# Substitutions in a minibinder against a SnoaL-like protein

Our target was a SnoaL-like domain-containing protein from Nocardioidaceae.

Target sequence: MQRTGVTADLEGFDQVYRHHVDRVVDGDLPAVLSDMADGSVPQVFVGVETPRGAVDGFDIRSVSLDGDRAVGECVYTTAGASIGLRSGWSHDGSTWKADRLENFQP

Starting binder: SRVLTAEEVEILRKYARAILAWAKEQIREKVPKPSKEIKQALKRLKKSFKAIETTKDTSLLISQFYQLLDDASALMELVKNS

Predicted starting complex, target first:
């Protein structure tokens, strides 16, 4: 069971994260960058492999919420390769923004 | 891979400027005497940035931005290991 200090709308983050995944799948880089927290670009991307161009498929492995913080894990399939991406998100009182990014082995 | 709106172009160019500025500051803060390899990687990053700033065919901007991220990552690996 995931501990929360603040009741959070998990359906809200589920929708935000799925929308983000859809934009990644679409290769819509301007929209993907707009989901990033102010001041987090470019450092969150350093050393991180991200999907590029056409994405053939995706598999959301995990969505978790703990108060004003959330984590999404998704595997993207591109050109026969798989990229696991775990993103950390914070709610600033108005919207969710991603501020952490790392690869994981799918 | 697609024609971008003027707003989307400005988003990519704004982030490209932020990436170059951040990379220069990391070198200034952490590398008092840059190696030849760091200087060459910074030159490549500046070239990738210039391509984004000057391209007239906005269908190229997404691929150019990925090249910029690759060049920034390569530079920061050298800074980390210096």
């Amino acid at each position: 069971m995931q501990r929360t200090g603040v009741t959070a709308d998990l359906e809200g983050f589920d929708q935000v994260y799925r929308h983000h995944v859809d934009r990644v799948v679409d290769g819509d880089l301007p929209a993907v960058l707009s989901d990033m927290a102010d001041g987090s670009v470019p450092q969150v991307f350093v050393g991180v492999e991200t999907p590029r161009g056409a994405v053939d498929g995706f598999d959301i492995r995990s969505v978790s919420l703990d108060g004003d913080r959330a984590v999404g894990e998704c595997v993207y399939t591109t050109a026969g390769a798989s990229i696991g991406l775990r993103s950390g998100w914070s709610h600033d009182g108005s919207t969710w923004k991603a501020d952490r990014l790392e690869n994981f082995q799918p | 891979s697609r024609v971008l709106t003027a707003e989307e172009v400005e988003i990519l160019r704004k982030y490209a400027r932020a990436i170059l500025a951040w990379a220069k500051e990391q070198i200034r803060e952490k590398v008092p005497k840059p190696s030849k390899e760091i200087k060459q990687a910074l030159k490549r990053l500046k070239k990738s940035f210039k391509a984004i700033e000057t391209t007239k065919d906005t269908s190229l901007l997404i691929s150019q931005f990925y090249q910029l991220l690759d060049d920034a990552s390569a530079l920061m690996e050298l800074v980390k290991n210096s």

Every structure and binding outcome here was computed, and none was measured.

## p.Leu12Met + p.Leu69Val + p.Asp70Glu

Let's begin with the starting binder as the reference. Its Leu12 rested on the target's Leu29 and Pro30, Leu69 met target Phe45, and Asp70 formed a salt bridge with target Arg52. Predicted affinity decreased sharply, and the mutant could not be placed reliably. Each substitution kept its chemical class, so shape and reach may have mattered.

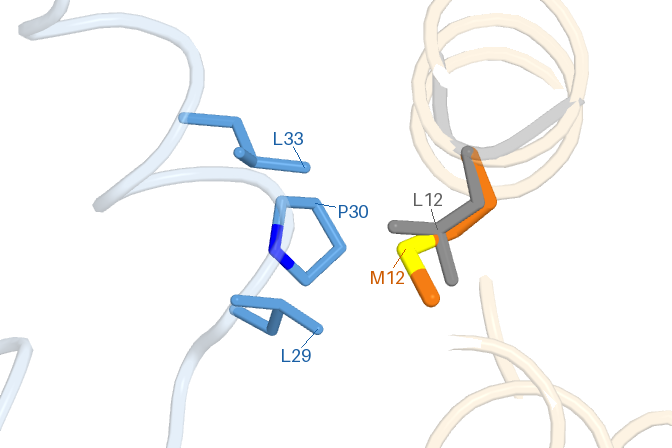
Here is p.Leu12Met on the reference's pose, with the old side chain gray, the new one orange, and target Leu29, Pro30 and Leu33 blue. These views use one predicted model apiece and draw its polar contacts as dashes; a bond that most other predictions lack is treated as absent in the text.

## p.Ile62Phe

Binder Ile62 lay against the target's Leu29. With phenylalanine there, predicted affinity held steady. The ring also reached target Pro30, but that extra contact brought no evident benefit.

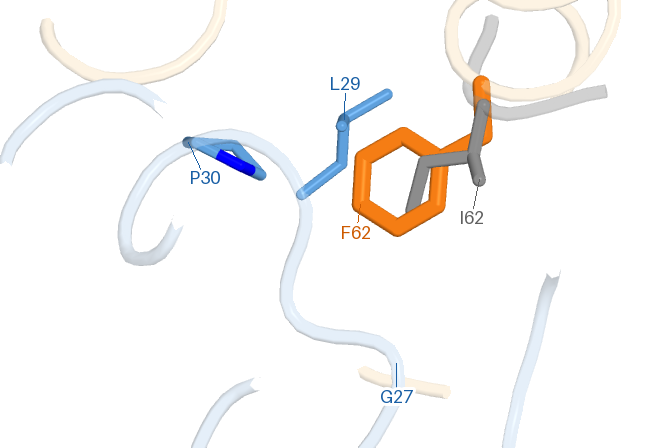
This is p.Ile62Phe beside target Gly27, Leu29 and Pro30.

## p.Phe65Asp + p.Tyr66Glu + p.Asp70Glu

Binder Phe65 covered target Leu29 and Leu33, Tyr66 covered target Leu29 and Arg52, and Asp70 paired with that arginine. This mutant was predicted to impair binding severely. No dependable pose emerged, plausibly because carboxylates are costly to bury against leucines.

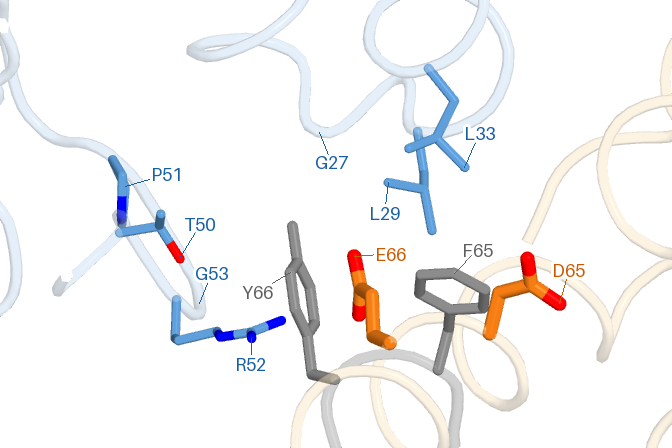
We see p.Tyr66Glu and p.Phe65Asp around target Leu29, Leu33 and Arg52.

## p.Ala72Phe

Ala72, on the binder's third helix, had no lasting contact with the target. Predicted affinity increased, and this mutant became the reference. The ring settled on target Pro42 and Val46, probably covering nonpolar surface beyond alanine's reach. Elsewhere, binder Lys14 gained a salt bridge to target Asp38, and binder Tyr15 moved its hydrogen bond there from the backbone of target Leu33.

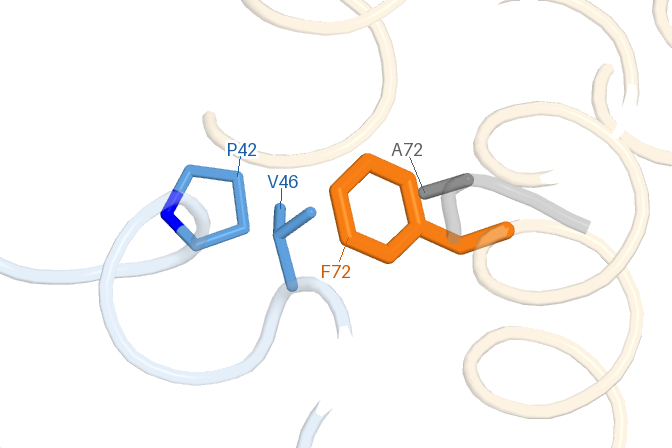
Here p.Ala72Phe appears with target Pro42 and Val46.

## p.Ala18Asp + p.Ile62Asn + p.Gln64Met

Binder Ala18 grazed target Val41 and Pro42, Ile62 now met target Leu29 and Pro30, and Gln64 had no regular partner. Predicted affinity was essentially unchanged, so we kept the reference. Asp18 and Met64 stayed peripheral, while Asn62 hydrogen-bonded to the backbone of target Gly27. New hydrogen bonds may have offset the loss of the links to target Asp38.

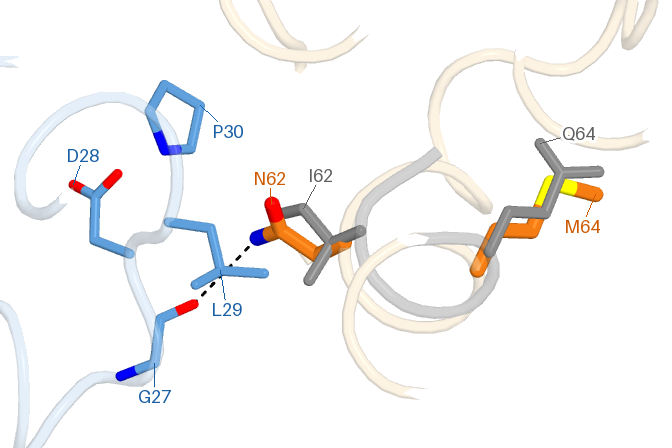
These are p.Ile62Asn and p.Gln64Met, with target Gly27 through Pro30.

## p.Ile11Val + p.Asp70Gln + p.Phe72Glu

Binder Ile11 brushed target Pro30, Leu33 and Ser34, Asp70 bridged to target Arg52, and Phe72 covered target Pro42 and Val46. The result was a large decrease in predicted affinity, without a trustworthy pose. Removing both the charge pair and the helpful ring was a likely cause.

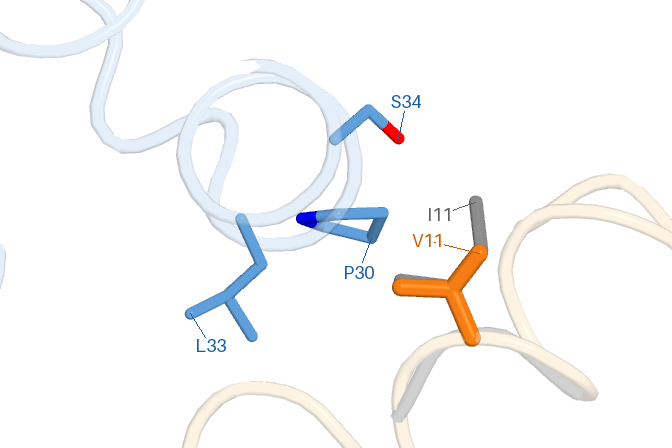
Here p.Ile11Val is overlaid on the reference's pose near target Pro30, Leu33 and Ser34.

## p.Leu4Val + p.Glu8Met + p.Ile11Thr

All three binder residues bordered target Pro30, Leu4 and Ile11 only lightly, and Glu8 sat near the like charge of target Asp28. Would removing that charge help? Together, the substitutions were predicted to impair binding greatly. Met8 and Thr11 touched the proline, but Val4 fell away, and binder Tyr15 and Tyr66 lost hydrogen bonds to target Asp38 and Gly53. Those losses may have outweighed any relief from repulsion.

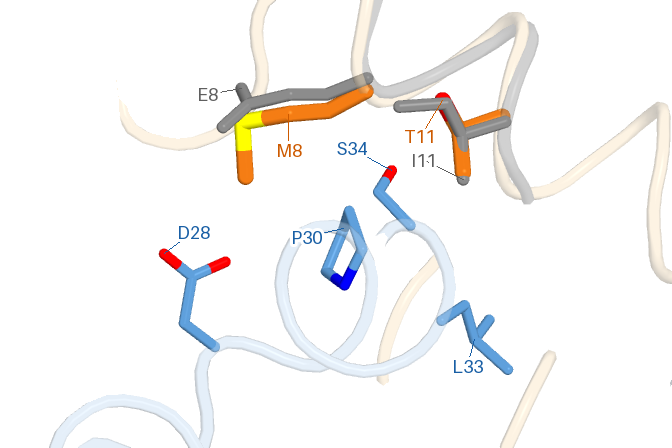
We see p.Glu8Met and p.Ile11Thr facing target Asp28, Pro30, Leu33 and Ser34.

## p.Arg2Met + p.Phe65Val + p.Tyr66Phe

Binder Arg2 formed a salt bridge with target Asp28, Phe65 spanned target Leu29 and Leu33, and Tyr66 hydrogen-bonded to the backbone of target Gly53. Predicted affinity decreased. Met2 had no partner, Val65 reached only Leu29, and Phe66 kept its packing without the hydrogen bond. The links to target Asp38 also vanished, leaving several possible causes.

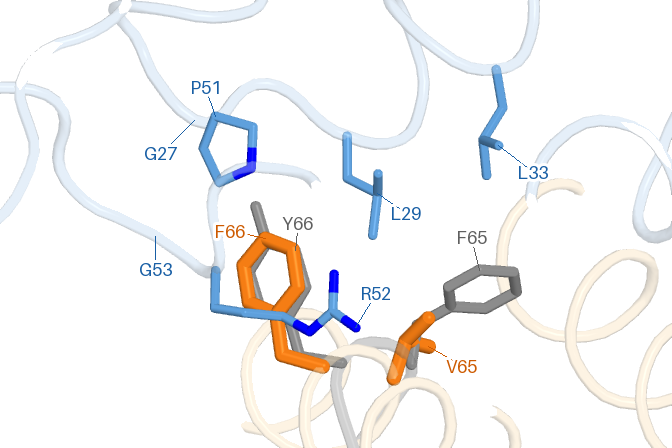
These are p.Tyr66Phe and p.Phe65Val among target Leu29, Leu33, Arg52 and Gly53.

## p.Ile11Val + p.Leu12Ser + p.Asp70Lys

Binder Ile11 and Leu12 flanked target Pro30, while Asp70 paired with target Arg52. A steep decrease in predicted affinity followed, and no convincing complex formed. Lysine would probably repel the arginine, and serine offered little nonpolar surface.

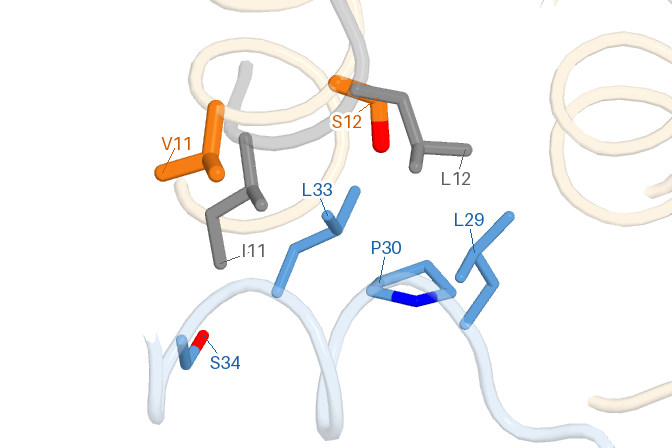
Here are p.Leu12Ser and p.Ile11Val near target Leu29, Pro30 and Leu33.

## p.Ile11Leu + p.Ile19Pro + p.Phe65Tyr

Binder Ile11 skimmed target Pro30, Ile19 met target Pro42, and Phe65 lay across target Leu29 and Leu33. The mutant was predicted to impair binding heavily. All three replacements still made those contacts, although binder Tyr66 left target Gly53. Proline may have strained the first helix, or the added hydroxyl may have suited the leucines poorly.

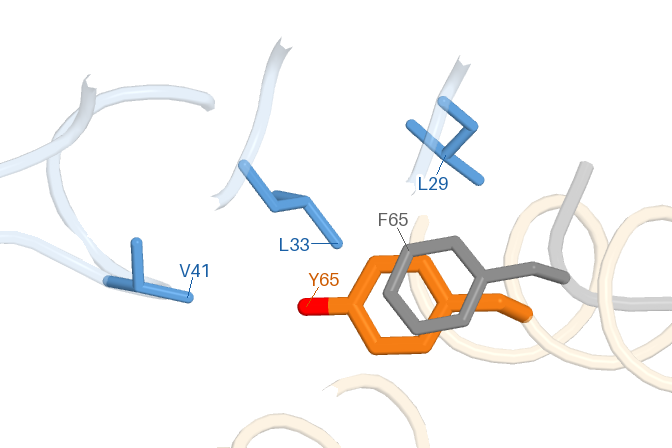
This is p.Phe65Tyr with target Leu29, Leu33 and Val41.

## p.Leu12His + p.Lys14Phe + p.Asp70Leu

Binder Leu12 sat on target Leu29 and Pro30, while Lys14 and Asp70 bridged to target Asp38 and Arg52, respectively. Predicted affinity decreased drastically, leaving no credible pose. Neither phenylalanine nor leucine could form a salt bridge, which may explain it.

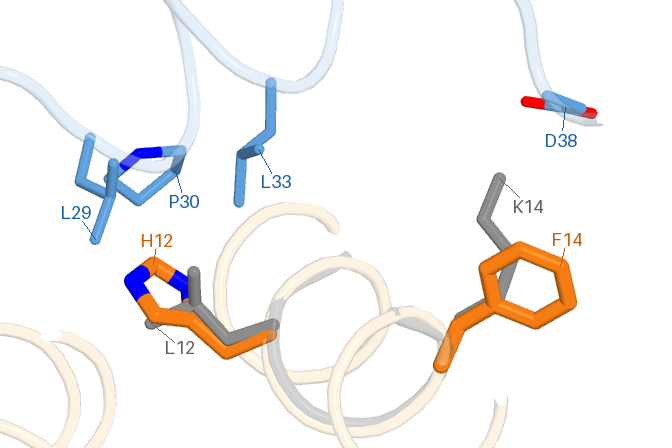
Here p.Leu12His and p.Lys14Phe are overlaid on the reference's pose beside target Leu29, Pro30 and Asp38.

## p.Ile19Val + p.Tyr66Glu + p.Met76Arg

Binder Ile19 touched target Pro42, Tyr66 spanned target Leu29, Arg52 and Gly53, and Met76 met target Val46. These substitutions were predicted to impair binding profoundly, and the pose became uncertain. Charges now faced nonpolar groups, presumably an expensive arrangement.

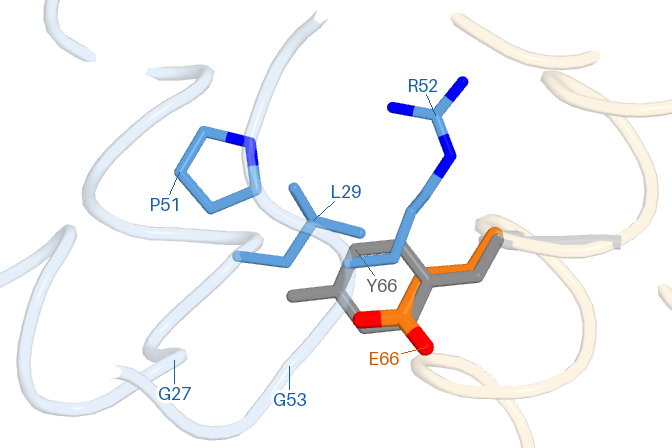
We see p.Tyr66Glu on the reference's pose, near target Leu29, Arg52 and Gly53.

## p.Ile11Gln + p.Tyr15Trp + p.Ile62Trp

Binder Ile11 grazed target Pro30, Tyr15 met target Leu33, Val41 and Asp38, and Ile62 lay on target Leu29 and Pro30. Predicted affinity decreased substantially. Trp15 added target Ser34 and Trp62 added target Gly27 and Asp28, but Gln11 disengaged and the Asp38 links disappeared. Perhaps the bulky rings fitted poorly despite touching more.

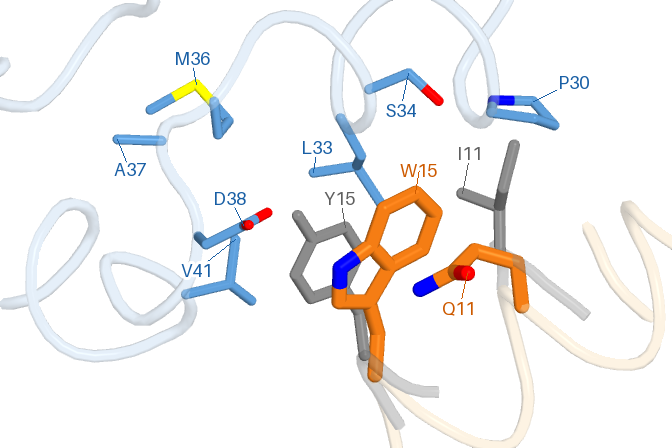
These are p.Tyr15Trp and p.Ile11Gln around target Pro30, Leu33, Asp38 and Val41.

## p.Leu12Val + p.Tyr15Asn + p.Trp22Tyr

On the binder's first helix, Leu12 contacted target Leu29 and Pro30, Tyr15 target Leu33, Val41 and Asp38, and Trp22 target Pro42, Gln43 and Val46. The combination was predicted to improve binding, and it became the reference, retaining Phe72.

Val12 made only glancing contact, while Asn15 and Tyr22 kept their predecessors' packing partners. The Asp38 links went, but binder Leu4 and Ile11 settled onto target Pro30, and Ile11 onto Leu33 too. Smaller side chains may have let the helix seat better, though we could not credit any one substitution.

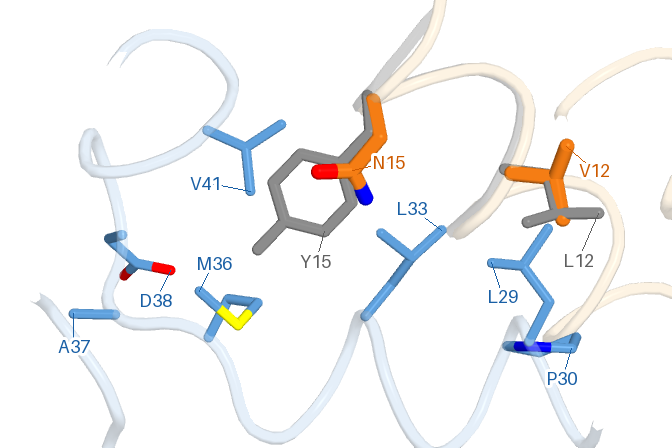
Here are p.Tyr15Asn and p.Leu12Val beside target Leu29, Pro30, Leu33 and Val41.

## p.Glu8Leu + p.Ile62Leu + p.Phe72Ser

Binder Glu8 touched target Pro30, Ile62 target Leu29 and Pro30, and Phe72 target Pro42 and Val46. Predicted affinity decreased by a wide margin. Both leucines kept those contacts, but Ser72 scarcely reached Pro42, and binder Tyr66 lost target Gly53. Given the earlier benefit of Phe72, its removal was the leading suspect.

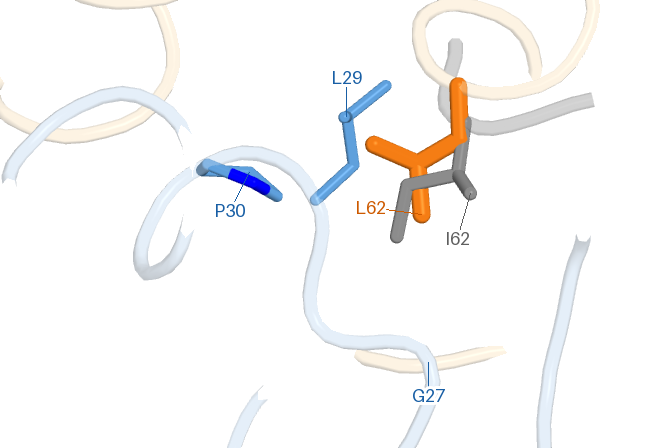
This is p.Ile62Leu near target Gly27, Leu29 and Pro30.

## p.Tyr66Phe

Binder Tyr66 lay over target Leu29, Arg52 and Gly53, hydrogen-bonding to the glycine's backbone. Deleting its hydroxyl left predicted affinity about the same, and the reference stood. Phenylalanine preserved the packing, suggesting that the ring mattered more than the hydrogen bond.

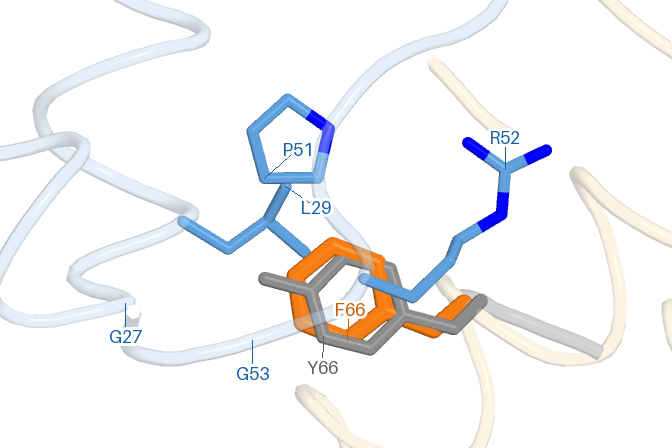
We see p.Tyr66Phe with target Leu29, Arg52 and Gly53.

## p.Ser73Ala

Binder Ser73 only just reached target Arg52. There was no appreciable change in predicted affinity, so the reference stayed. Alanine gave up that faint contact, which apparently contributed little.

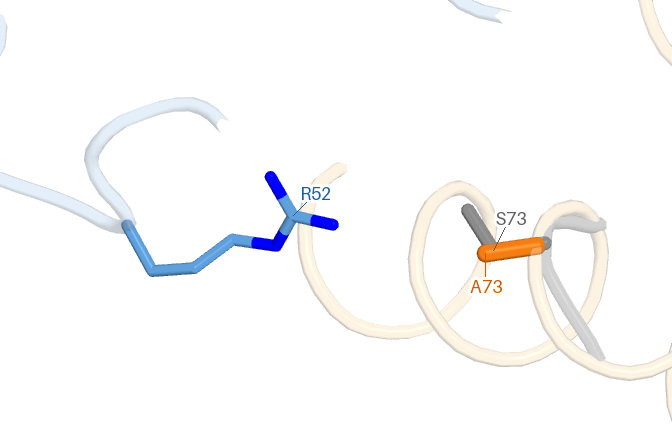
Here is p.Ser73Ala beside target Arg52.

## What the predictions favored

The best design carried p.Leu12Val + p.Tyr15Asn + p.Trp22Tyr + p.Ala72Phe. It had a confidently modelled interface and a large increase in predicted affinity over the start.

Final binder: SRVLTAEEVEIVRKNARAILAYAKEQIREKVPKPSKEIKQALKRLKKSFKAIETTKDTSLLISQFYQLLDDFSALMELVKNS

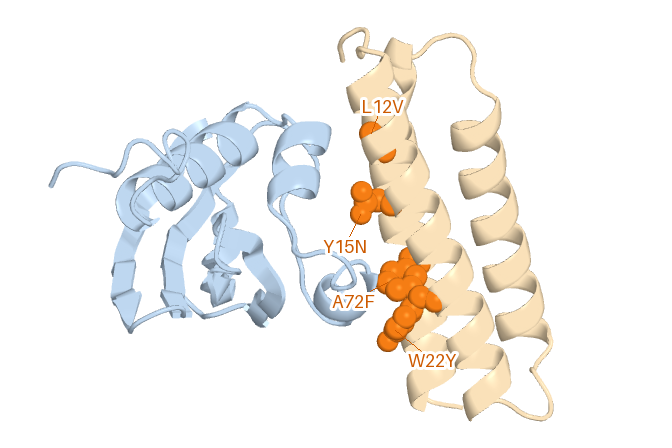
The final complex shows the target in pale blue, the binder in pale orange, and side chains differing from the start as orange spheres.

So what did this target want? The predictions favored covering its nonpolar surface with two helices. The clearest evidence was for binder Phe72 over target Pro42 and Val46, flanked by nonpolar Ile19, Leu69 and Met76. Around target Leu29, Pro30 and Leu33, they favored binder Ile11, Phe65 and an aromatic ring at 66, with or without a hydroxyl. On the first helix, the smaller Val12, Asn15 and Tyr22 were favored as a set.

Binder Asp70 opposite target Arg52 looked worth keeping: every mutant replacing it lost a reliable pose, although each carried other substitutions too. Binder Arg2 retained its bridge to target Asp28, whereas the links to target Asp38 were dispensable, and binder positions 62 and 73 allowed some variation. Mostly on evidence from combinations, the predictions argued against charges at binder positions 65, 66, 72 and 76, proline within the first helix, and bulk added merely to touch more of the target.